# Mutating a nanobody against a DUF1653 domain-containing protein

The nanobody covered a patch of β-strands and adjoining loops on a DUF1653 domain-containing protein from Pseudomonadota, a surface where aromatic rings lay among charged side chains. All structures and effects described here were computed by a structure prediction model, not measured, and real binding may differ.

Target sequence: MSDAPPSPHPSAAPTALPSSHGAGDPLAPLPEAPPGRYRHYKGGEYEVRGVVRHSETLEPLVLYRPLYGDSGLWVRPHAMFFGSVEVDGRAVPRFARIGD

Starting nanobody: EVQLVESGGGLVQPGGSLRLSCAASGSISRFFAMAWYRQAPGKGRELVAGIHIGGNTNYADSVKGRFTISRDNAKNTLYLQMNSLRPEDTAVYYCAFDLDDVSDSGDYQYWGQGTLVTVSS

This is the structural model for those sequences.
């Protein structure tokens, strides 16, 4: 007997969990994150592997690995990863793709 | 906590050179990013040069080819070599350090007090 995952209804816990995707609605497609090498505006370089979905919040997360140090795989909200930062009054990408 | 002290500023003629130093009271090898900023009178603070823990550097367009950022982890010191100085380089120069935050911080957390560079005949 396979059960559907429980609804994130408030009655399932004393502290309500976010319900970013209501019952009966189709899941939103994951946004794009072209795989490859990316450069952070402060100079770090990263290997982007793709996008994953947070199982509890449904938030899309970029899966990546720093190309410096040895800290393994990390996730970051997609909107933050592909957002802009202000440098000297100009908007620049937080991370820019630089290759494969 | 880390304290940052800049030195090496002064008065120099156009075309001259200066080397700025930023001495840290603690190890600099753990910082994610380090940078030099400058602020000319009546203007906002602007990025001059940055260096990442992974070794990559970046420069403002106005200083590319003239300024070089470097670090010496053994001496806990960040440097800015400034060559071919121009009157528009006149400013207070600040060093800034960002903690080792693999994911990013939008801002630098530690700042020095500044050192004045005046380029004038």
């Amino acid at each position: 007997m396979s059960d559907a995952p429980p609804s994130p209804h408030p009655s399932a816990a004393p502290t309500a969990l976010p319900s970013s995707h209501g019952a009966g609605d189709p899941l939103a497609p994951l946004p794009e994150a072209p795989p490859g090498r990316y450069r952070h505006y402060k100079g770090g370089e990263y290997e982007v592997r793709g996008v994953v979905r947070h199982s509890e919040t449904l938030e899309p997360l970029v899966l990546y690995r720093p190309l410096y140090g040895d800290s393994g795989l990390w996730v970051r909200p997609h909107a933050m990863f592909f957002g802009s930062v202000e440098v000297d009054g100009r908007a620049v990408p937080r991370f820019a793709r630089i290759g494969d | 906590e880390v304290q940052l002290v800049e030195s090496g500023g002064g008065l120099v003629q156009p075309g001259g050179s200066l080397r700025l130093s930023c001495a840290a009271s603690g190890s600099i090898s753990r910082f994610f990013a380090m940078a030099w900023y400058r602020q000319a009178p009546g203007k906002g603070r602007e990025l001059v040069a940055g260096i990442h823990i992974g070794g990559n550097t970046n420069y403002a367009d106005s200083v590319k080819g003239r300024f070089t950022i470097s670090r010496d982890n053994a001496k806990n010191t960040l440097y800015l070599q400034m060559n071919s100085l121009r009157p528009e380089d006149t400013a207070v120069y600040y060093c800034a350090f960002d903690l080792d935050d693999v994911s990013d911080s939008g801002d630098y957390q530690y700042w020095g007090q500044g050192t004045l560079v005046t380029v004038s005949s």

Residues are numbered sequentially along each chain, not by an antibody scheme. At the start, target K42 was surrounded by binder A33, H52, D98, D107 and Y108, while target Y68 lay against binder F32, H52 and I53. CDR3 reached across to target W74, R76 and R94. This design served as the first lead.

1. The first round paired D104Y with Y108L in CDR3, and predicted affinity decreased sharply. D104 had hydrogen-bonded to target H40 and formed salt bridges with target R76 and R94, while Y108 had rested on target K42. The model could not place the variant reliably. Removing a carboxylate from between arginines was a plausible cause, though inseparable from the loss of the ring at 108.

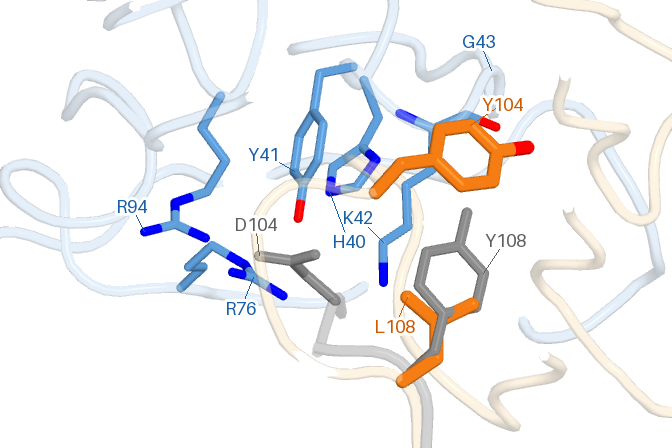
D104Y and Y108L laid onto the earlier pose near target H40, K42, R76 and R94, with old side chains gray, new ones orange and target residues blue. In every panel, a dashed line is a polar contact in that particular model; the text follows the consensus of the predictions, so the two can differ.

2. With D98W and D104E, the nanobody underperformed the starting design in silico. Tryptophan could not replace the salt bridge from D98 to target K42, and glutamate kept the charge at 104 but lengthened its reach. No dependable pose emerged to show which mattered.

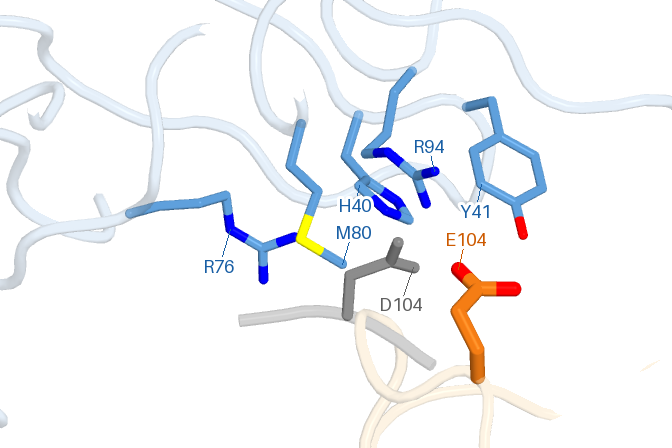
D104E laid onto the earlier pose, beside target H40, R76 and R94.

3. N58T in CDR2 and Y108F in CDR3 had a negative predicted effect. N58 had only grazed target Y41 and K42, and phenylalanine preserved the ring that had lain on that lysine. The variant's placement was uncertain, so contacts offered no explanation.

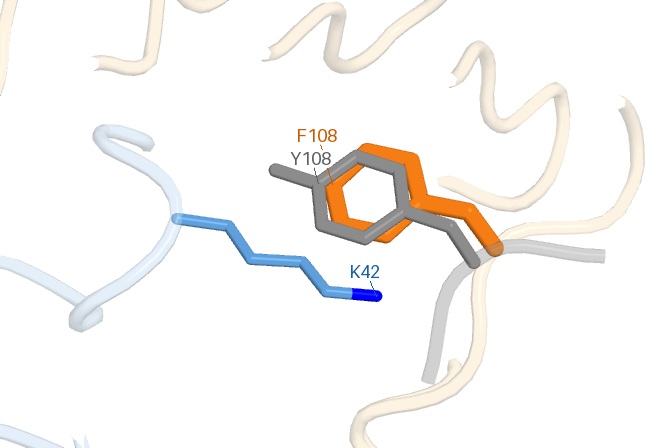
Y108F and target K42.

4. The combination of H52F, V102I and D107E was less likely to bind, by the model, and the starting design stayed. H52 in CDR2 had nestled among target K42, G43, G44 and Y68. V102 had touched target W74, and the D107 backbone had bonded to target K42. Phenylalanine may have suited the backbone-lined niche less than polar histidine, but there was no trustworthy pose to check.

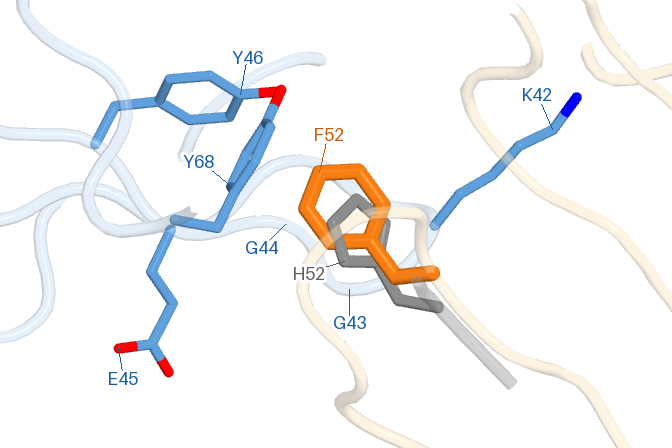
H52F among target K42, G43, G44 and Y68.

5. V102Q and G106S, both in CDR3, increased predicted affinity and gave a new lead. Where valine had leaned on target W74, Q102 lay against target Y46 and Y64, hydrogen-bonding to Y64 and, through its backbone, to target R76. G106 had made a backbone bond to target Y41, whereas S106 packed against that residue and bonded to the backbone of target E86. The D104 backbone also gained a bond to target R94. Both new side chains seemed to have found polar partners, so neither could take sole credit.

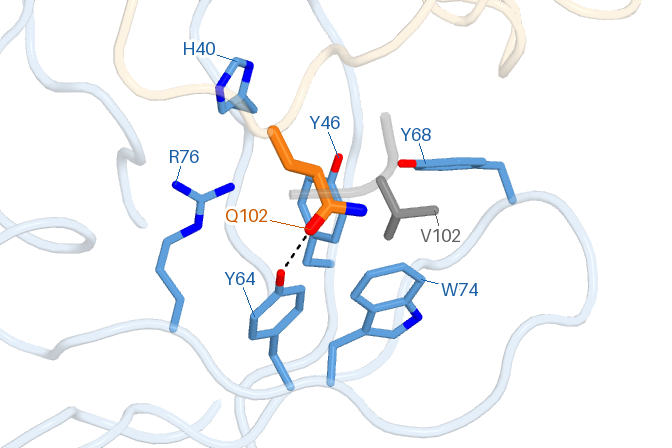
V102Q near target Y46, Y64, W74 and R76, with the old binder laid onto the new pose.

6. Adding D100S and D104P gave a variant that underperformed the current lead in silico. D100 had lacked a stable partner, and serine merely brushed target K42. Proline kept the contact with target M80 and the backbone bond to target R94, but gave up the salt bridge to target R76, which may have been the cost. Q102 also gained a hydrogen bond to that arginine and lost its packing against target Y64.

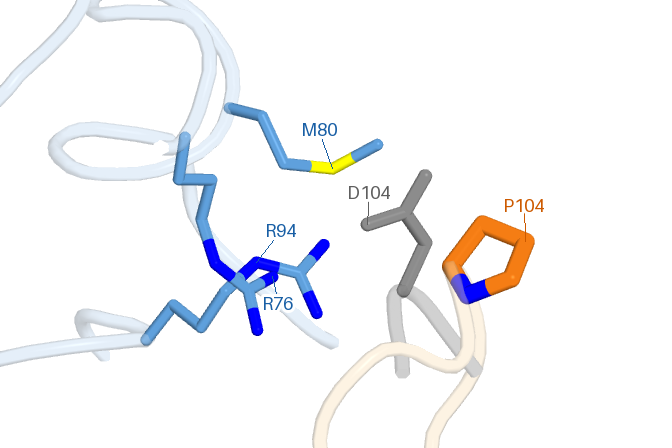
D104P with target R76, M80 and R94.

7. For D101I with Q102F, the predicted effect was negative. D101 had hydrogen-bonded to target Y68, which isoleucine hardly reached. F102 lay on target R76 and kept the backbone bond there, but lost glutamine's contacts with target Y46 and Y64. These tyrosines appeared to favor hydrogen-bonding partners over hydrophobic bulk.

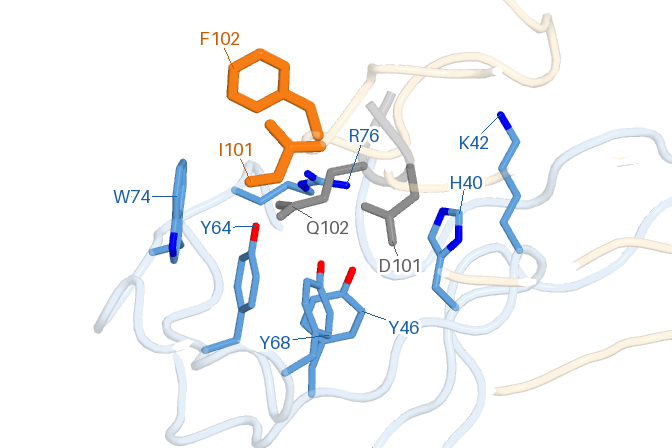
Q102F and D101I near target Y46, Y64, Y68 and R76.

8. F32L in CDR1 and G54M in CDR2 made the nanobody more likely to bind, by the model, and both were carried forward. Leucine maintained the contact with target Y68. Glycine had scarcely met that ring, but M54 stretched over target G44, E45 and Y68. The added packing plausibly outweighed the losses: I53 left target Y68, and D104 lost its salt bridge to target R76 and its backbone bond to target R94.

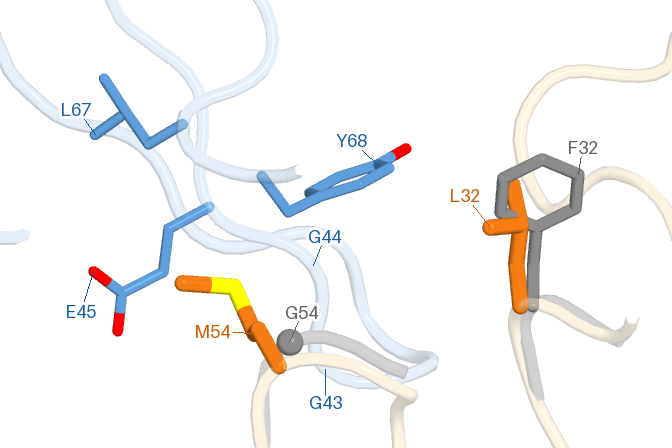
G54M and F32L beside target G44, E45 and Y68.

9. Predicted affinity decreased when the reversion M54G was combined with D104P. Glycine surrendered methionine's packing across target G44, E45 and Y68, although I53 returned to the tyrosine. P104 stayed on target M80 and restored the backbone bond to target R94, so the missing methionine seemed the likelier cause.

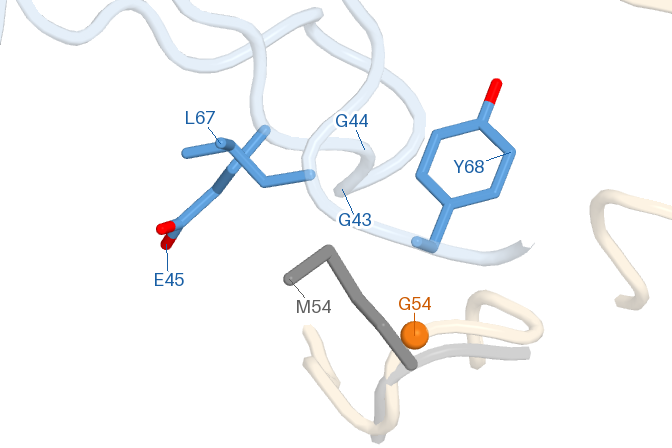
M54G beside target G44, E45 and Y68.

10. A variant carrying L32V, D100S and D104P outperformed the current lead in silico and replaced it. V32 still touched target Y68, position 100 remained without a steady partner, and P104 added the backbone bond to target R94 while staying on target M80. I53 regained target Y68, D101 packed against target H40, and Q102 hydrogen-bonded to target Y46. The same CDR3 pair had been unfavorable in round 6. Perhaps proline cost less now that D104 had no salt bridge to lose, though L32V may also have contributed.

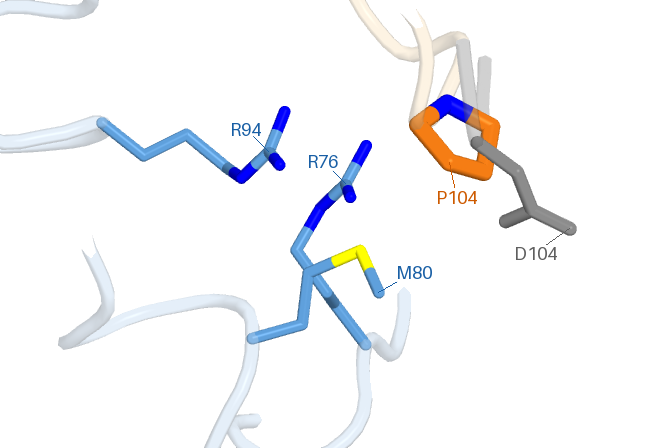
D104P alongside target R76, M80 and R94.

11. H52F and Q102T had a strongly negative predicted effect. Q102 had by now been hydrogen-bonding to target Y46, Y64 and R76 and packing against target W74, a network probably beyond threonine's reach. H52 had occupied the niche between target K42 and Y68. The model found no convincing pose, leaving the blame unassigned.

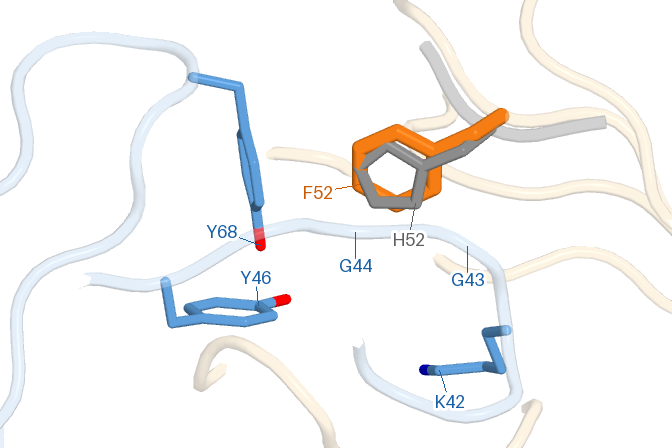
H52F with target K42, G43, G44 and Y68.

12. Pairing H52F with Q102D left the nanobody far less likely to bind, by the model. Aspartate was shorter than glutamine and lacked an amide donor to offer target Y46 or Y64. However, every variant containing H52F, this one included, lacked a reliable pose, so losing the histidine may have mattered as well.

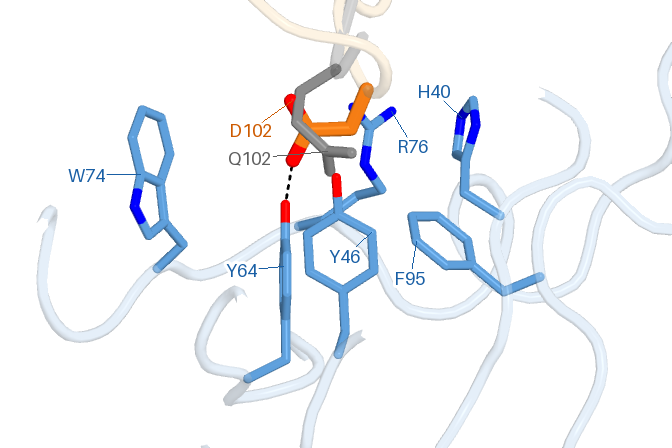
Q102D among target Y46, Y64, W74 and R76.

13. D98E with D101A underperformed in silico. E98 preserved the salt bridge to target K42, but alanine lost everything D101 had supplied: hydrogen bonds to target Y46 and Y68, packing against target H40 and K42, and a backbone bond to that histidine. The binder shifted, and Q102 lost its bonds to target Y46 and Y64, while framework D61 gained a salt bridge to target R90. D101 had probably helped to position its neighbor.

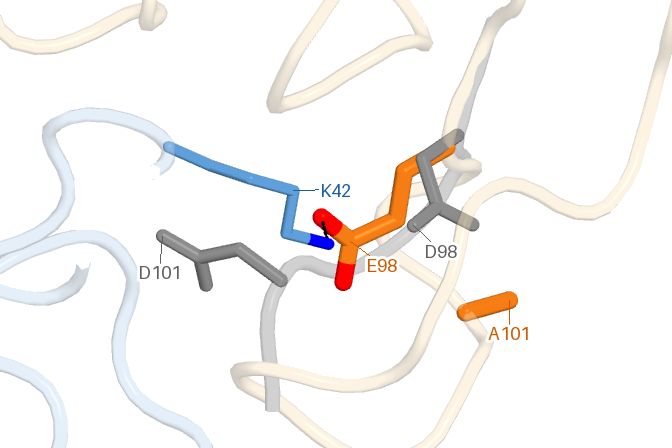
D101A and D98E near target K42, with the old binder laid onto the new pose.

14. N56Q and S100A brought a large decrease in predicted affinity. N56 had hydrogen-bonded to target E45 and the backbone of target G43, whereas the longer glutamine only rested against target R39 and G43. Position 100 had no lasting contact either way. D101 let go of target H40, and target D88 lost its bond to the binder's L47 backbone and lay near the like-charged binder D61. Amide reach at 56 seemed important, although S100A could have altered the CDR3 loop.

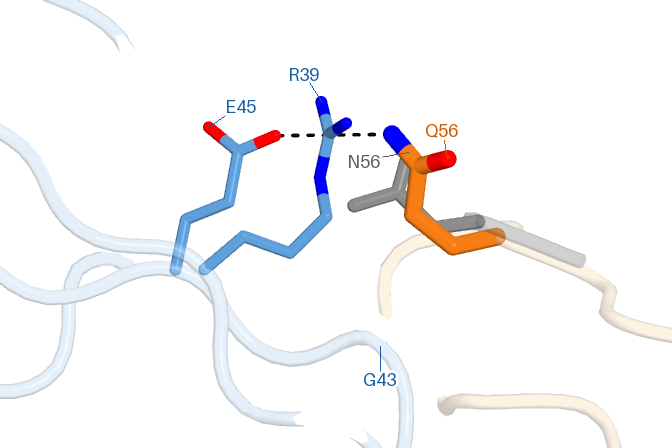
N56Q beside target R39, G43 and E45.

15. The predicted effect of Q102Y and S106F was strongly negative. Of glutamine's network, tyrosine retained only the packing against target W74. F106 made a backbone bond to target Y41 but lost serine's bonds to target K42 and E86. The rings were probably too bulky for the places the polar side chains had filled.

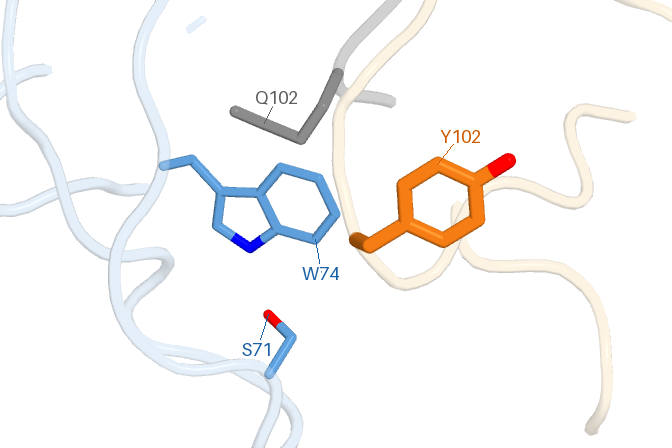
Q102Y near target S71 and W74, with the old binder laid onto the new pose.

16. Together, D101I, S105Y and Y108F underperformed by a wide margin in silico. I101 only skimmed target W74, Y105 lost serine's faint contact with target Y41, and F108 remained on target K42. Meanwhile Q102 parted from target Y46, and H52 from target K42. As in round 13, the changes pointed toward the loss of D101's polar contacts.

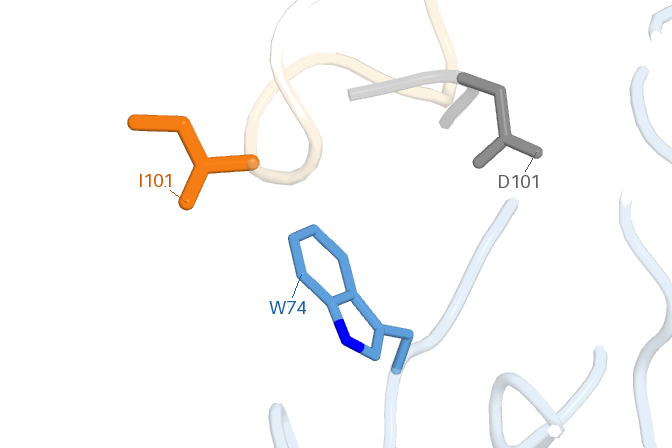
D101I near target W74, with the old binder laid onto the new pose.

17. V32W and S106E made binding less likely, by the model. W32 stayed on target Y68, and E106 traded serine's contacts with target Y41, K42 and E86 for salt bridges to target R76 and R94. I53 came off target Y68, and D101 off target H40. The new charge pairs apparently did not repay those losses.

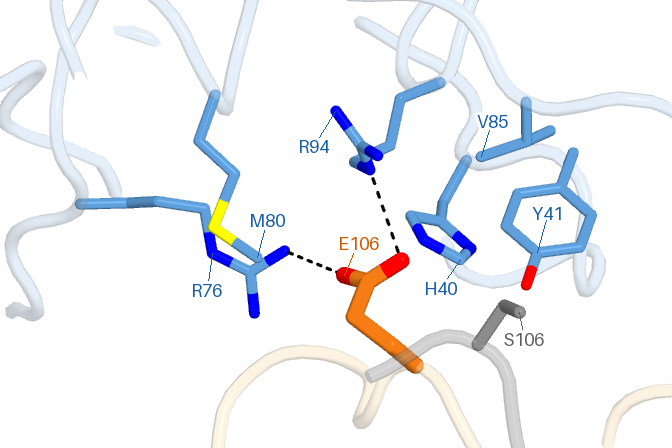
S106E near target Y41, R76 and R94, with the old binder laid onto the new pose.

18. With M54I and Q102W, predicted affinity decreased steeply. Isoleucine kept most of methionine's contacts but missed target L67, and W102 was left packing only against target W74. The binder moved, giving framework A60 and D61 contacts with target D88 and R90 while L47, I53 and D101 lost contacts of their own. Losing the glutamine network seemed the larger problem.

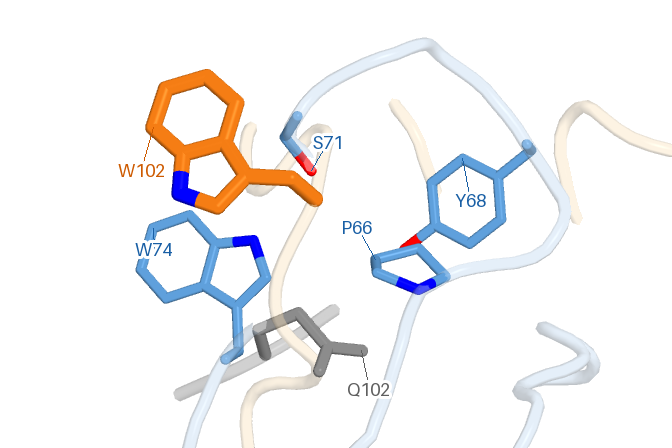
Q102W near target P66, Y68, S71 and W74, with the old binder laid onto the new pose.

19. Q102S combined with S106I greatly underperformed the current lead in silico. S102 held only the backbone bond to target R76, and I106 made glancing contact with target Y41 and V85 in place of serine's hydrogen bonds. Polarity without length appeared insufficient at 102, though either mutation could have driven the result.

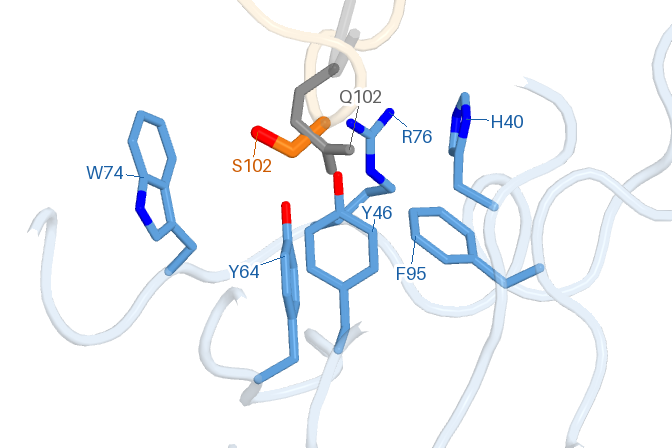
Q102S among target Y46, Y64, W74 and R76.

The best design was the lead from round 10, which differed from the start by F32V, G54M, D100S, V102Q, D104P and G106S. It far outperformed the starting nanobody in silico, although confidence in its predicted interface was only moderate.

Final nanobody: EVQLVESGGGLVQPGGSLRLSCAASGSISRFVAMAWYRQAPGKGRELVAGIHIMGNTNYADSVKGRFTISRDNAKNTLYLQMNSLRPEDTAVYYCAFDLSDQSPSSDYQYWGQGTLVTVSS

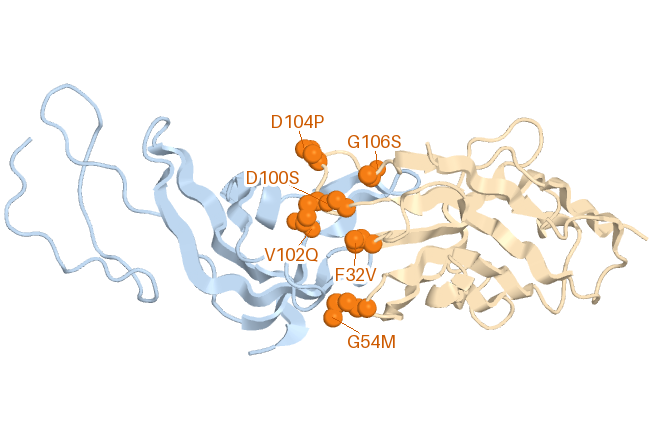
The whole final complex, with the target pale blue, the binder pale orange and side chains that differ from the start as orange spheres.

Because mutations always came in groups, the preference at each position remained an inference. The predictions favored a polar CDR3 with side chains of matching length: aspartate at 101 for target H40, Y46 and Y68, glutamine at 102 for target Y46, Y64 and R76, and a small serine at 106 between target Y41 and E86. Around target K42 they favored keeping an acid at 98, tyrosine at 108 and histidine at 52, with asparagine at 56 bonding to target G43 and E45. Hydrophobic side chains suited binder positions 32, 53 and 54 around target Y68, and proline at 104 suited target M80 once the aspartate's salt bridges had gone. The predictions disfavored variants with aromatic or shortened side chains at 102, nonpolar ones at 101, bulky ones at 106 or phenylalanine at 52, and those that gained salt bridges at the expense of the established hydrogen bonds.